Scientist: The starting design is a nanobody against pyridoxamine 5-phosphate oxidase from Pseudomonadota.

The target sequence: MSSEPLAADYRTLIANSQSLIIASSSESGVAEVSYAPFLDYQNTFYIYVSQLARHTGNMLQQRRASIMFIEPEAEAANPFARRRLVLECAVDEIEKLEATYAQLLDMLQDRFGETVAVLRVLADFHLLALTPVRGQYVAGFGKAFSIHVENGVLLPASQ

The starting nanobody: QVQLQESGGGLVQPGGSLRLSCAASGSISSILSMGWYRQTPGNQRELVATITIYGLIRYADSLKGRFTISRENAENTVYLQMNSLKPEDTAIYYCKYDLETSNRRVETYWGQGTQVTVSS

Predicted complex (target, then binder):
């Protein structure tokens, strides 16, 4: 009951974003920050990333990443308390022989246009599914909320 | 510490059905996903189906809708219903569990495999 305005708030943050920020790590623990354009579909974020980028190897090997959506600096009333959603994700690769591969790339192409059409004929790109496991939403100063996942849906934690 | 046991394989005629199951035992931490892979001699294991703890189901395109993955409410057993079996489905079928460790890493466990043979 208590959660609908809060959930609408972080869903709007996602909806206003074209890319997400990624935190990944190498096998030896070296941190990497990066970003990718994404598709939000059926409670999963899909990204299409180059084999040459370090975040791709990190995510394929570790099968984990954290992602962030954050309000632009220009819109932030308090730089110490920017609105942001951080999600810990499990990572899976969607392979070309999977039933949904072409459909997901078609949706990415519908969203981002000709760049996806060019990239999808190359051999060295990987389609990754980022499935949220848990997270945190910061709505403002002193307004942090734990986020859990129930039946694929992001919900503020009841504590 | 985690042990996976497949069952339900065997010899079946073309067009027949089998139901595979895989039970996990031992120190079962947080399950992230469960799945089925298969392997023929001289080839790498190939995806058959996976299901995440959050309900995302993925199938190999080659199955043409003949197989269905499901899980128990307790989340320690995964099933594969295999219908309209063909000789090319003959393989060793392995279950796979991905678990989250206390350090929030993914750890993969494989079963020992169960033989499925489709022959007239």
């Amino acid at each position: 009951m208590s959660s609908e305005p809060l959930a609408a708030d972080y869903r709007t943050l996602i909806a206003n974003s074209q890319s997400l920020i990624i935190a990944s790590s190498s096998e030896s623990g070296v941190a990497e920050v990066s970003y990718a354009p994404f598709l939000d579909y059926q409670n999963t974020f899909y990204i299409y990333v180059s084999q040459l980028a370090r975040h791709t190897g990190n995510m394929l090997q570790q099968r984990r990443a954290s992602i962030m959506f954050i309000e632009p600096e220009a819109e932030a009333a308090n730089p110490f308390a920017r609105r942001r959603l951080v999600l810990e994700c499990a990572v899976d690769e969607i392979e070309k022989l999977e039933a949904t591969y072409a459909q997901l790339l078609d949706m990415l192409q519908d969203r981002f246009g000709e760049t996806v059409a060019v990239l999808r004929v190359l051999a060295d790109f990987h389609l990754l599914a980022l499935t949220p496991v848990r997270g945190q939403y910061v709505a403002g100063f002193g307004k942090a909320f734990s986020i859990h996942v129930e039946n694929g849906v992001l919900l503020p934690a009841s504590q | 510490q985690v042990q996976l046991q497949e069952s339900g394989g065997g010899l079946v005629q073309p067009g027949g059905s089998l139901r595979l199951s895989c039970a996990a035992s031992g120190s079962i931490s947080s399950i992230l996903s469960m799945g089925w892979y298969r392997q023929t001699p001289g080839n790498q294991r190939e995806l058959v189906a996976t299901i995440t703890i959050y309900g995302l189901i993925r199938y190999a395109d080659s199955l043409k809708g003949r197989f269905t993955i499901s899980r128990e409410n307790a989340e320690n057993t995964v099933y594969l219903q295999m219908n309209s079996l063909k000789p090319e489905d003959t393989a060793i079928y392995y279950c796979k569990y991905d678990l989250e460790t206390s350090n929030r890493r993914v750890e993969t466990y494989w079963g020992q495999g169960t033989q499925v043979t489709v022959s007239s």

How does it sit on the target?

Colleague: All structures and binding effects here are computational predictions, with no experimental measurement behind them. Numbering runs sequentially along each chain, not by an antibody scheme.

The nanobody lies across several target strands and their loops. In its CDR2, R58 forms salt bridges with target D92 and E98, while Y54 rests against target V133 and V149. Binder Y59 and D61 make backbone hydrogen bonds to target A99 and L97, respectively. In CDR3, D98 pairs with target R63, E100 with target R64 and R134, and R104 with target E88.

Scientist: Binder S30, in CDR1, has no steady target contact. Does the S30→R variant show enhanced affinity over the starting design?

Colleague: No, predicted affinity is greatly diminished. The variant cannot be placed confidently on the target, so no contacts explain the loss. The starting design remains the incumbent, the best so far.

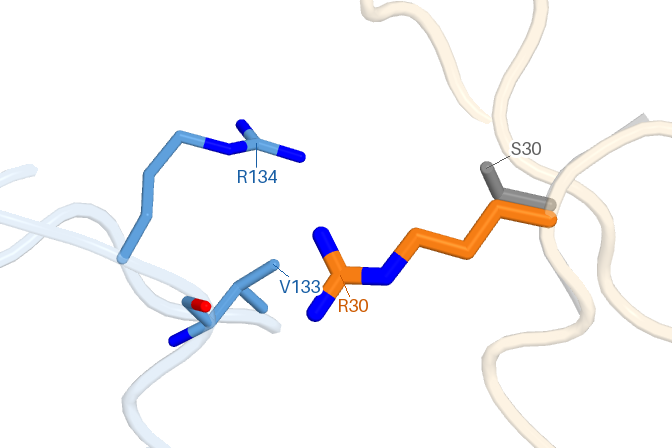
S30→R laid onto the earlier design's pose near target V133 and R134, with the old side chain gray, the new one orange and target residues blue. The close-ups each come from a single predicted structure, whose polar contacts are dashed; some don't hold up in repeat predictions, and the text doesn't count them.

Scientist: In CDR3, V106 lies against target R63 and R64. Tell me plainly whether V106→I helps or harms binding.

Colleague: It helps greatly in the prediction, and this variant becomes the incumbent. I106 keeps both arginine contacts and reaches target A90, so its extra carbon probably fills a little spare room. CDR2 contacts shift too: binder I53 meets target V149, and binder Y54 trades target V133 for N43 and T131.

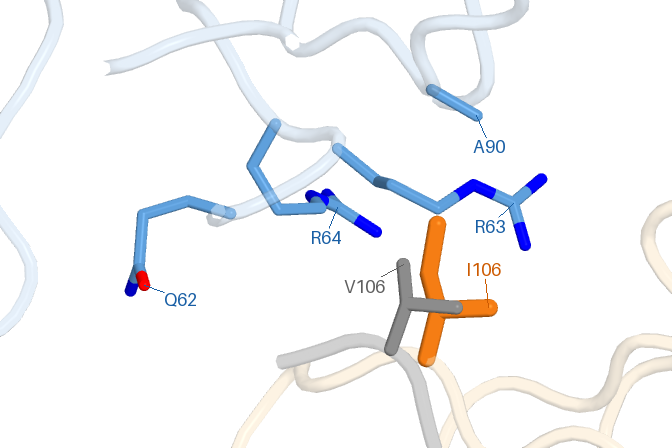
V106→I beside target Q62, R63, R64 and A90.

Scientist: Binder S30 still has no steady partner. Binder Y54 touches target N43, T131, P132, V149, G152 and V153, and hydrogen-bonds to the P132 backbone. True or false: S30→R with Y54→N would boost affinity.

Colleague: True, predicted affinity goes up, and both substitutions carry forward. R30 rests on target V133 and hydrogen-bonds to its backbone. N54 hydrogen-bonds to target T44 and the N43 backbone while touching T131 and G152. These polar links may suit the exposed backbone here, but neither substitution earns the credit alone, especially as S30→R fares so poorly in the starting design.

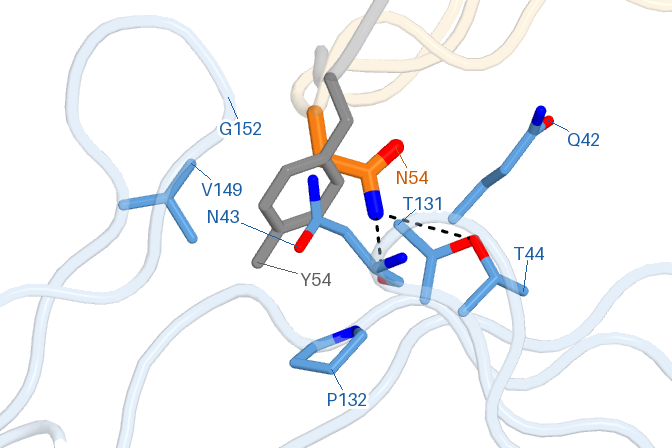
Y54→N among target N43, T44, T131, P132, V149 and G152.

Scientist: Binder R30 now holds target V133, close to the like-charged R134. Binder D98 pairs with target R63, close to the acidic D92. Does R30→N with D98→W leave binding better or worse than the incumbent's?

Colleague: Far worse, by prediction, and no reliable binding arrangement emerges. Replacing a salt bridge with a bulky ring is a plausible cause, though the two substitutions cannot be separated. Neither is kept.

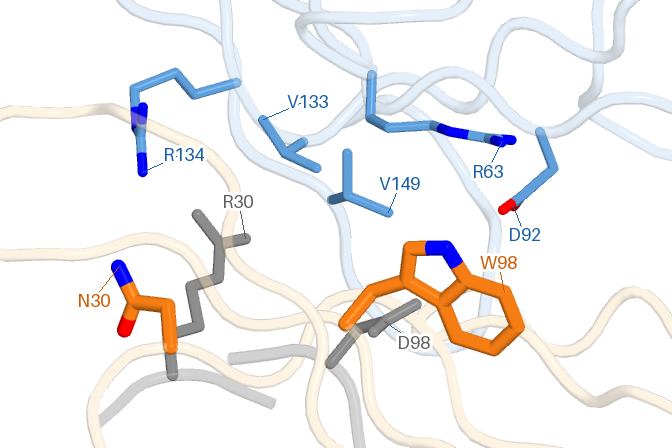
D98→W and R30→N with target R63, D92, V133, R134 and V149.

Scientist: Binder R104 pairs with target E88, leans on the like-charged R134 and hydrogen-bonds to R64 through its own backbone. Does the R104→G variant show enhanced affinity?

Colleague: No, computed affinity is comparable, so R104 stays. Glycine keeps the backbone bond, while the side-chain contacts disappear, as does the hydrogen bond from binder R105 to target Q62. Perhaps losing the attraction to E88 is offset by relieving the repulsion from R134.

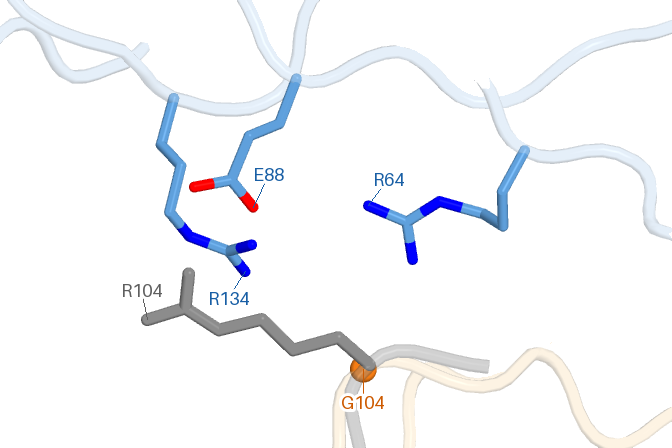
R104→G beside target R64, E88 and R134.

Scientist: In CDR2, L56 sits against target T44. Does L56→W help or harm?

Colleague: It harms predicted binding badly, and leucine stays. The tryptophan hydrogen-bonds to target Y46 and presses against Y46, I94 and A129, but binder R58 loses its contact with I94. The large ring may be crowding a more valuable neighbor, so added contacts need not mean a better fit.

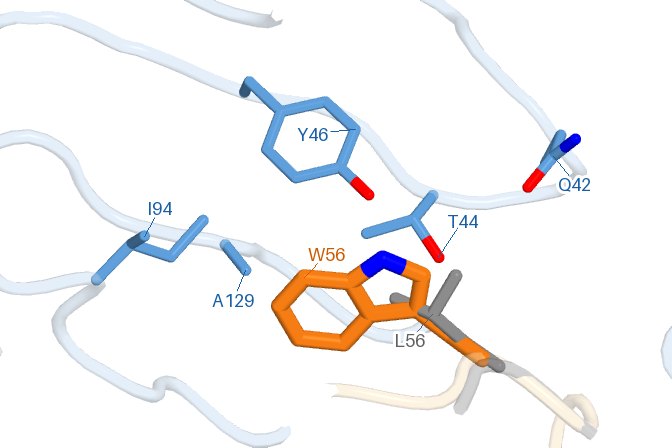
L56→W with target Q42, T44, Y46, I94 and A129.

Scientist: Binder R30 bonds to the target's V133 backbone, and binder I106 touches target R63, R64 and A90. True or false: R30→S with I106→L would boost affinity.

Colleague: False; modelled affinity drops sharply, and the incumbent stands. S30 finds no lasting partner, and L106 retains only R63. Leucine branches farther from the backbone than isoleucine or valine and may fit this surface less well, but the loss at position 30 could also contribute.

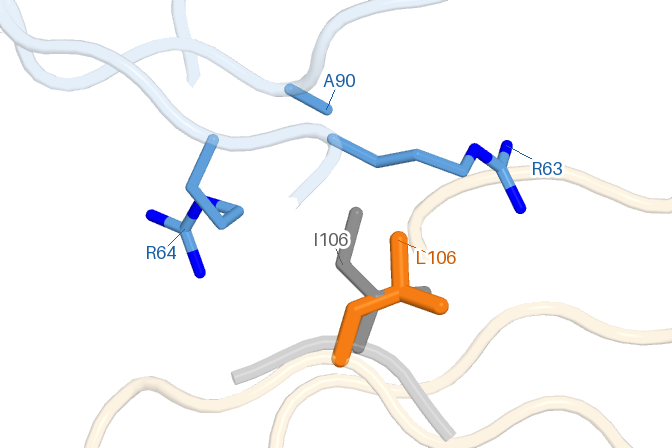
I106→L beside target R63, R64 and A90.

Scientist: In CDR2, T52 only grazes target T131. Tell me whether T52→N leaves binding better or worse.

Colleague: Better, as predicted here, and N52 joins the incumbent. It hydrogen-bonds to T131, probably because its amide reaches farther than threonine's hydroxyl. The gain comes even though binder N54 loses its bond to target N43 and binder L56 eases away from target T44.

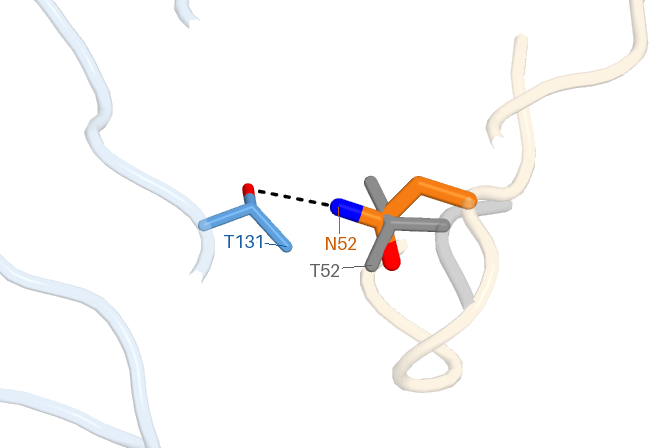
T52→N beside target T131.

Scientist: That leaves binder L56 just brushing target T44 and Y46. Does L56→V enhance affinity over the incumbent?

Colleague: No, expected affinity is comparable, and L56 is retained. Valine makes only glancing contact with target Q42 and T44. Neither aliphatic side chain seems to contribute much, which would explain why trimming is tolerated.

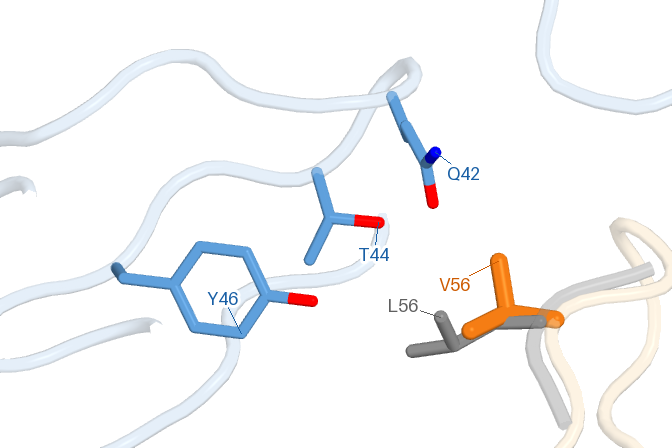
L56→V with target Q42, T44 and Y46.

Scientist: In CDR3, K96 sits near target R63, positive beside positive. Tell me plainly whether K96→Y helps or harms.

Colleague: It harms modelled binding severely, so lysine stays. The variant has no dependable pose, and the contacts do not say why. Lysine might support its own loop, but that is conjecture.

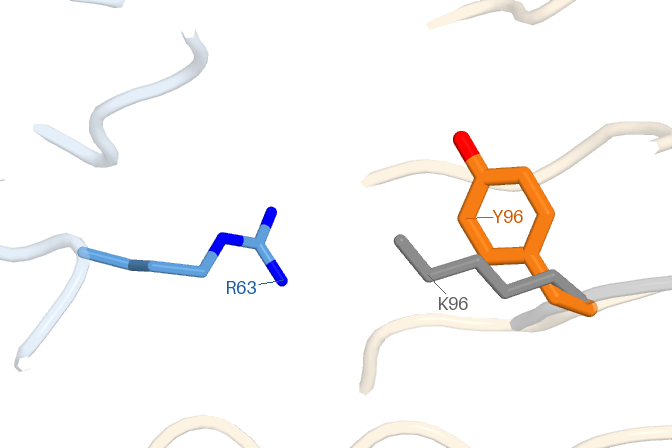
K96→Y laid onto the earlier design's pose near target R63.

Scientist: In CDR1, L32 lightly touches target A90 and V133. True or false: L32→N would boost affinity.

Colleague: False; predicted affinity falls steeply, and L32 remains. Asparagine skims the same two residues, while binder N54 switches its hydrogen bond from the target's P132 backbone to that of N43. That hardly explains so large a drop. Possibly a polar amide is costly beside these nonpolar residues, or leucine helps shape the binder's loops.

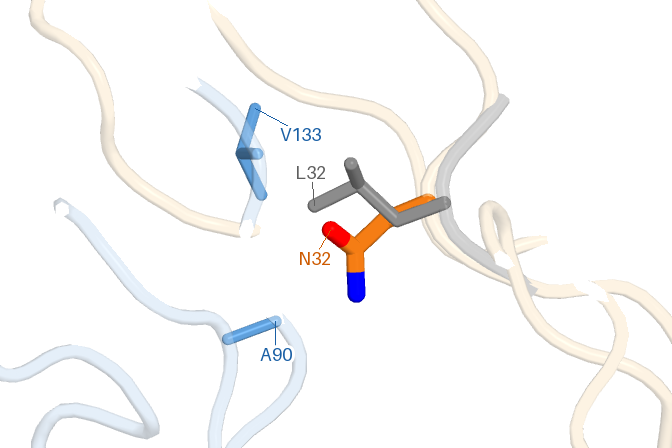
L32→N beside target A90 and V133.

Scientist: Binder R58 bridges target D92 and E98, hydrogen-bonds to the E93 backbone and lies against I94. Is binding better or worse with R58→K?

Colleague: Worse, in the prediction, so arginine stays. Lysine keeps the E93, I94 and E98 contacts but loses the D92 salt bridge. Arginine's broad guanidinium group can apparently serve two acids where lysine's single amino group serves one.

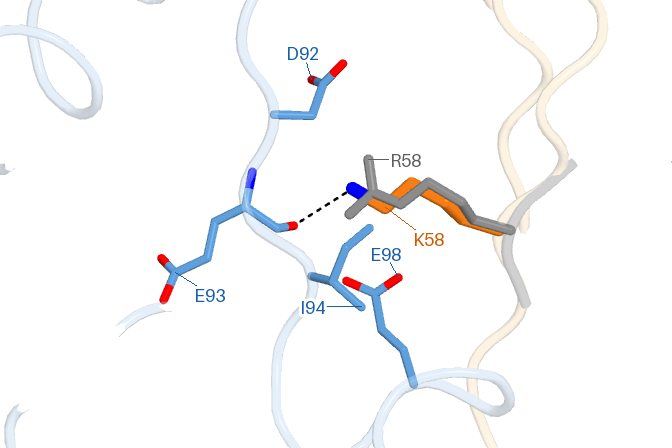
R58→K with target D92, E93, I94 and E98.

Scientist: Binder R30 still bonds to the target's V133 backbone, near R134. Does the R30→K variant show enhanced affinity?

Colleague: No, it is predicted to be comparable, and R30 is kept. Lysine remains near R134 but lacks the hydrogen bond, which suggests that this bond adds little.

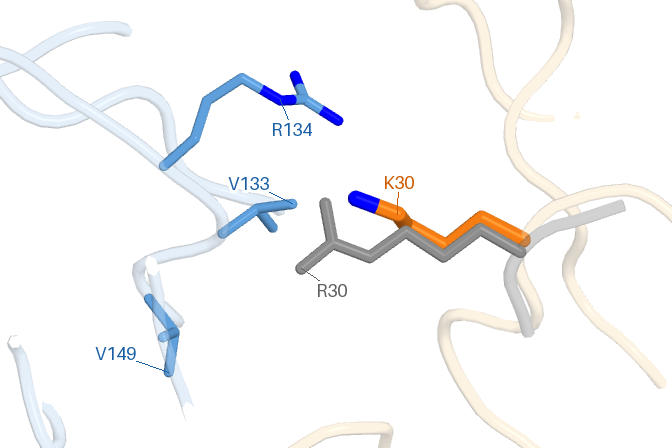
R30→K near target V133, R134 and V149.

Scientist: Return to binder R58, with its contacts to target D92, E93, I94 and E98. Does R58→Y help or harm?

Colleague: It harms computed binding greatly and is not adopted. No convincing placement is found. Tyrosine can form neither salt bridge, so the trend from arginine through lysine to tyrosine suggests that this acidic patch needs a positive charge, ideally one spanning both acids.

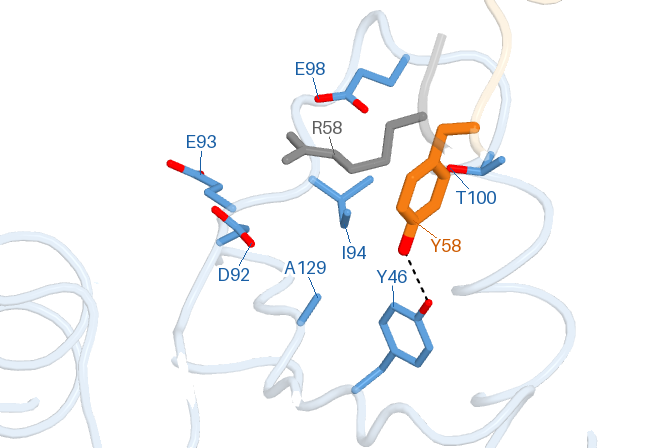
R58→Y with target Y46, D92, E93, I94 and E98.

Scientist: Binder N52 hydrogen-bonds to target T131. Tell me whether N52→Y leaves binding better or worse than the incumbent's.

Colleague: Worse, by prediction, so N52 stays. Tyrosine gives up T131 to touch and hydrogen-bond to target D92. Binder N54 also trades target P132 and G152 for bonds to N43 and T44. The ring seems too long for the T131 bond, just as threonine seems too short.

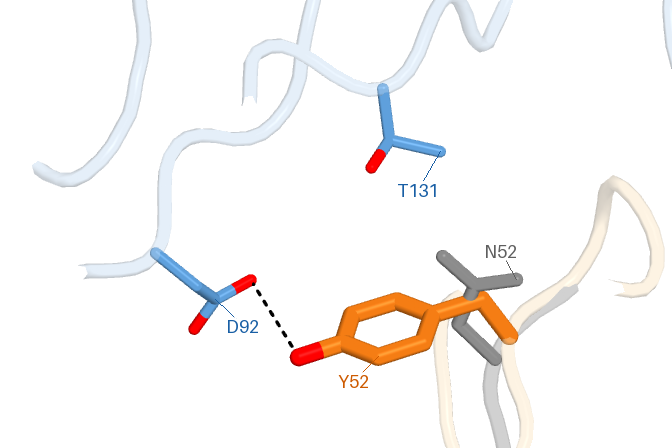
N52→Y beside target D92 and T131.

Scientist: Which design comes out best overall?

Colleague: The one carrying S30→R, T52→N, Y54→N and V106→I. It is predicted to bind far better than the start, with a confidently modelled interface.

Its sequence: QVQLQESGGGLVQPGGSLRLSCAASGSISRILSMGWYRQTPGNQRELVATININGLIRYADSLKGRFTISRENAENTVYLQMNSLKPEDTAIYYCKYDLETSNRRIETYWGQGTQVTVSS

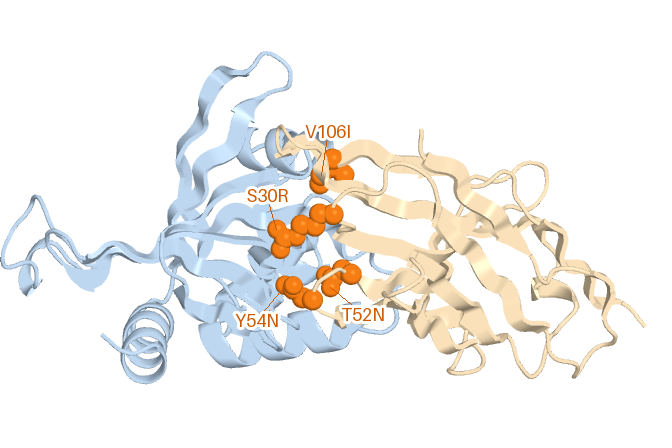
The whole final complex, with the target pale blue, the binder pale orange and side chains that differ from the start as orange spheres.

Scientist: What does this target want from a binder?

Colleague: The predictions favor arginine at binder position 58, spanning target D92 and E98, and isoleucine at 106, against target R63 and R64. They favor a compact amide at 52 to reach target T131. Asparagine at 54 and arginine at 30 are favored as a pair, with lysine serving about equally at 30. The best design also keeps acids at 98 and 100 facing the target's arginines, and the backbone bonds from 59 and 61, though no variant isolates their worth.

Binder position 104 tolerates glycine, and 56 tolerates valine. The predictions argue against tryptophan at 56, tyrosine at 52 or 58, and even the conservative lysine at 58. They also favor keeping binder L32 and K96, whose substitutions cost far more than their contacts would suggest.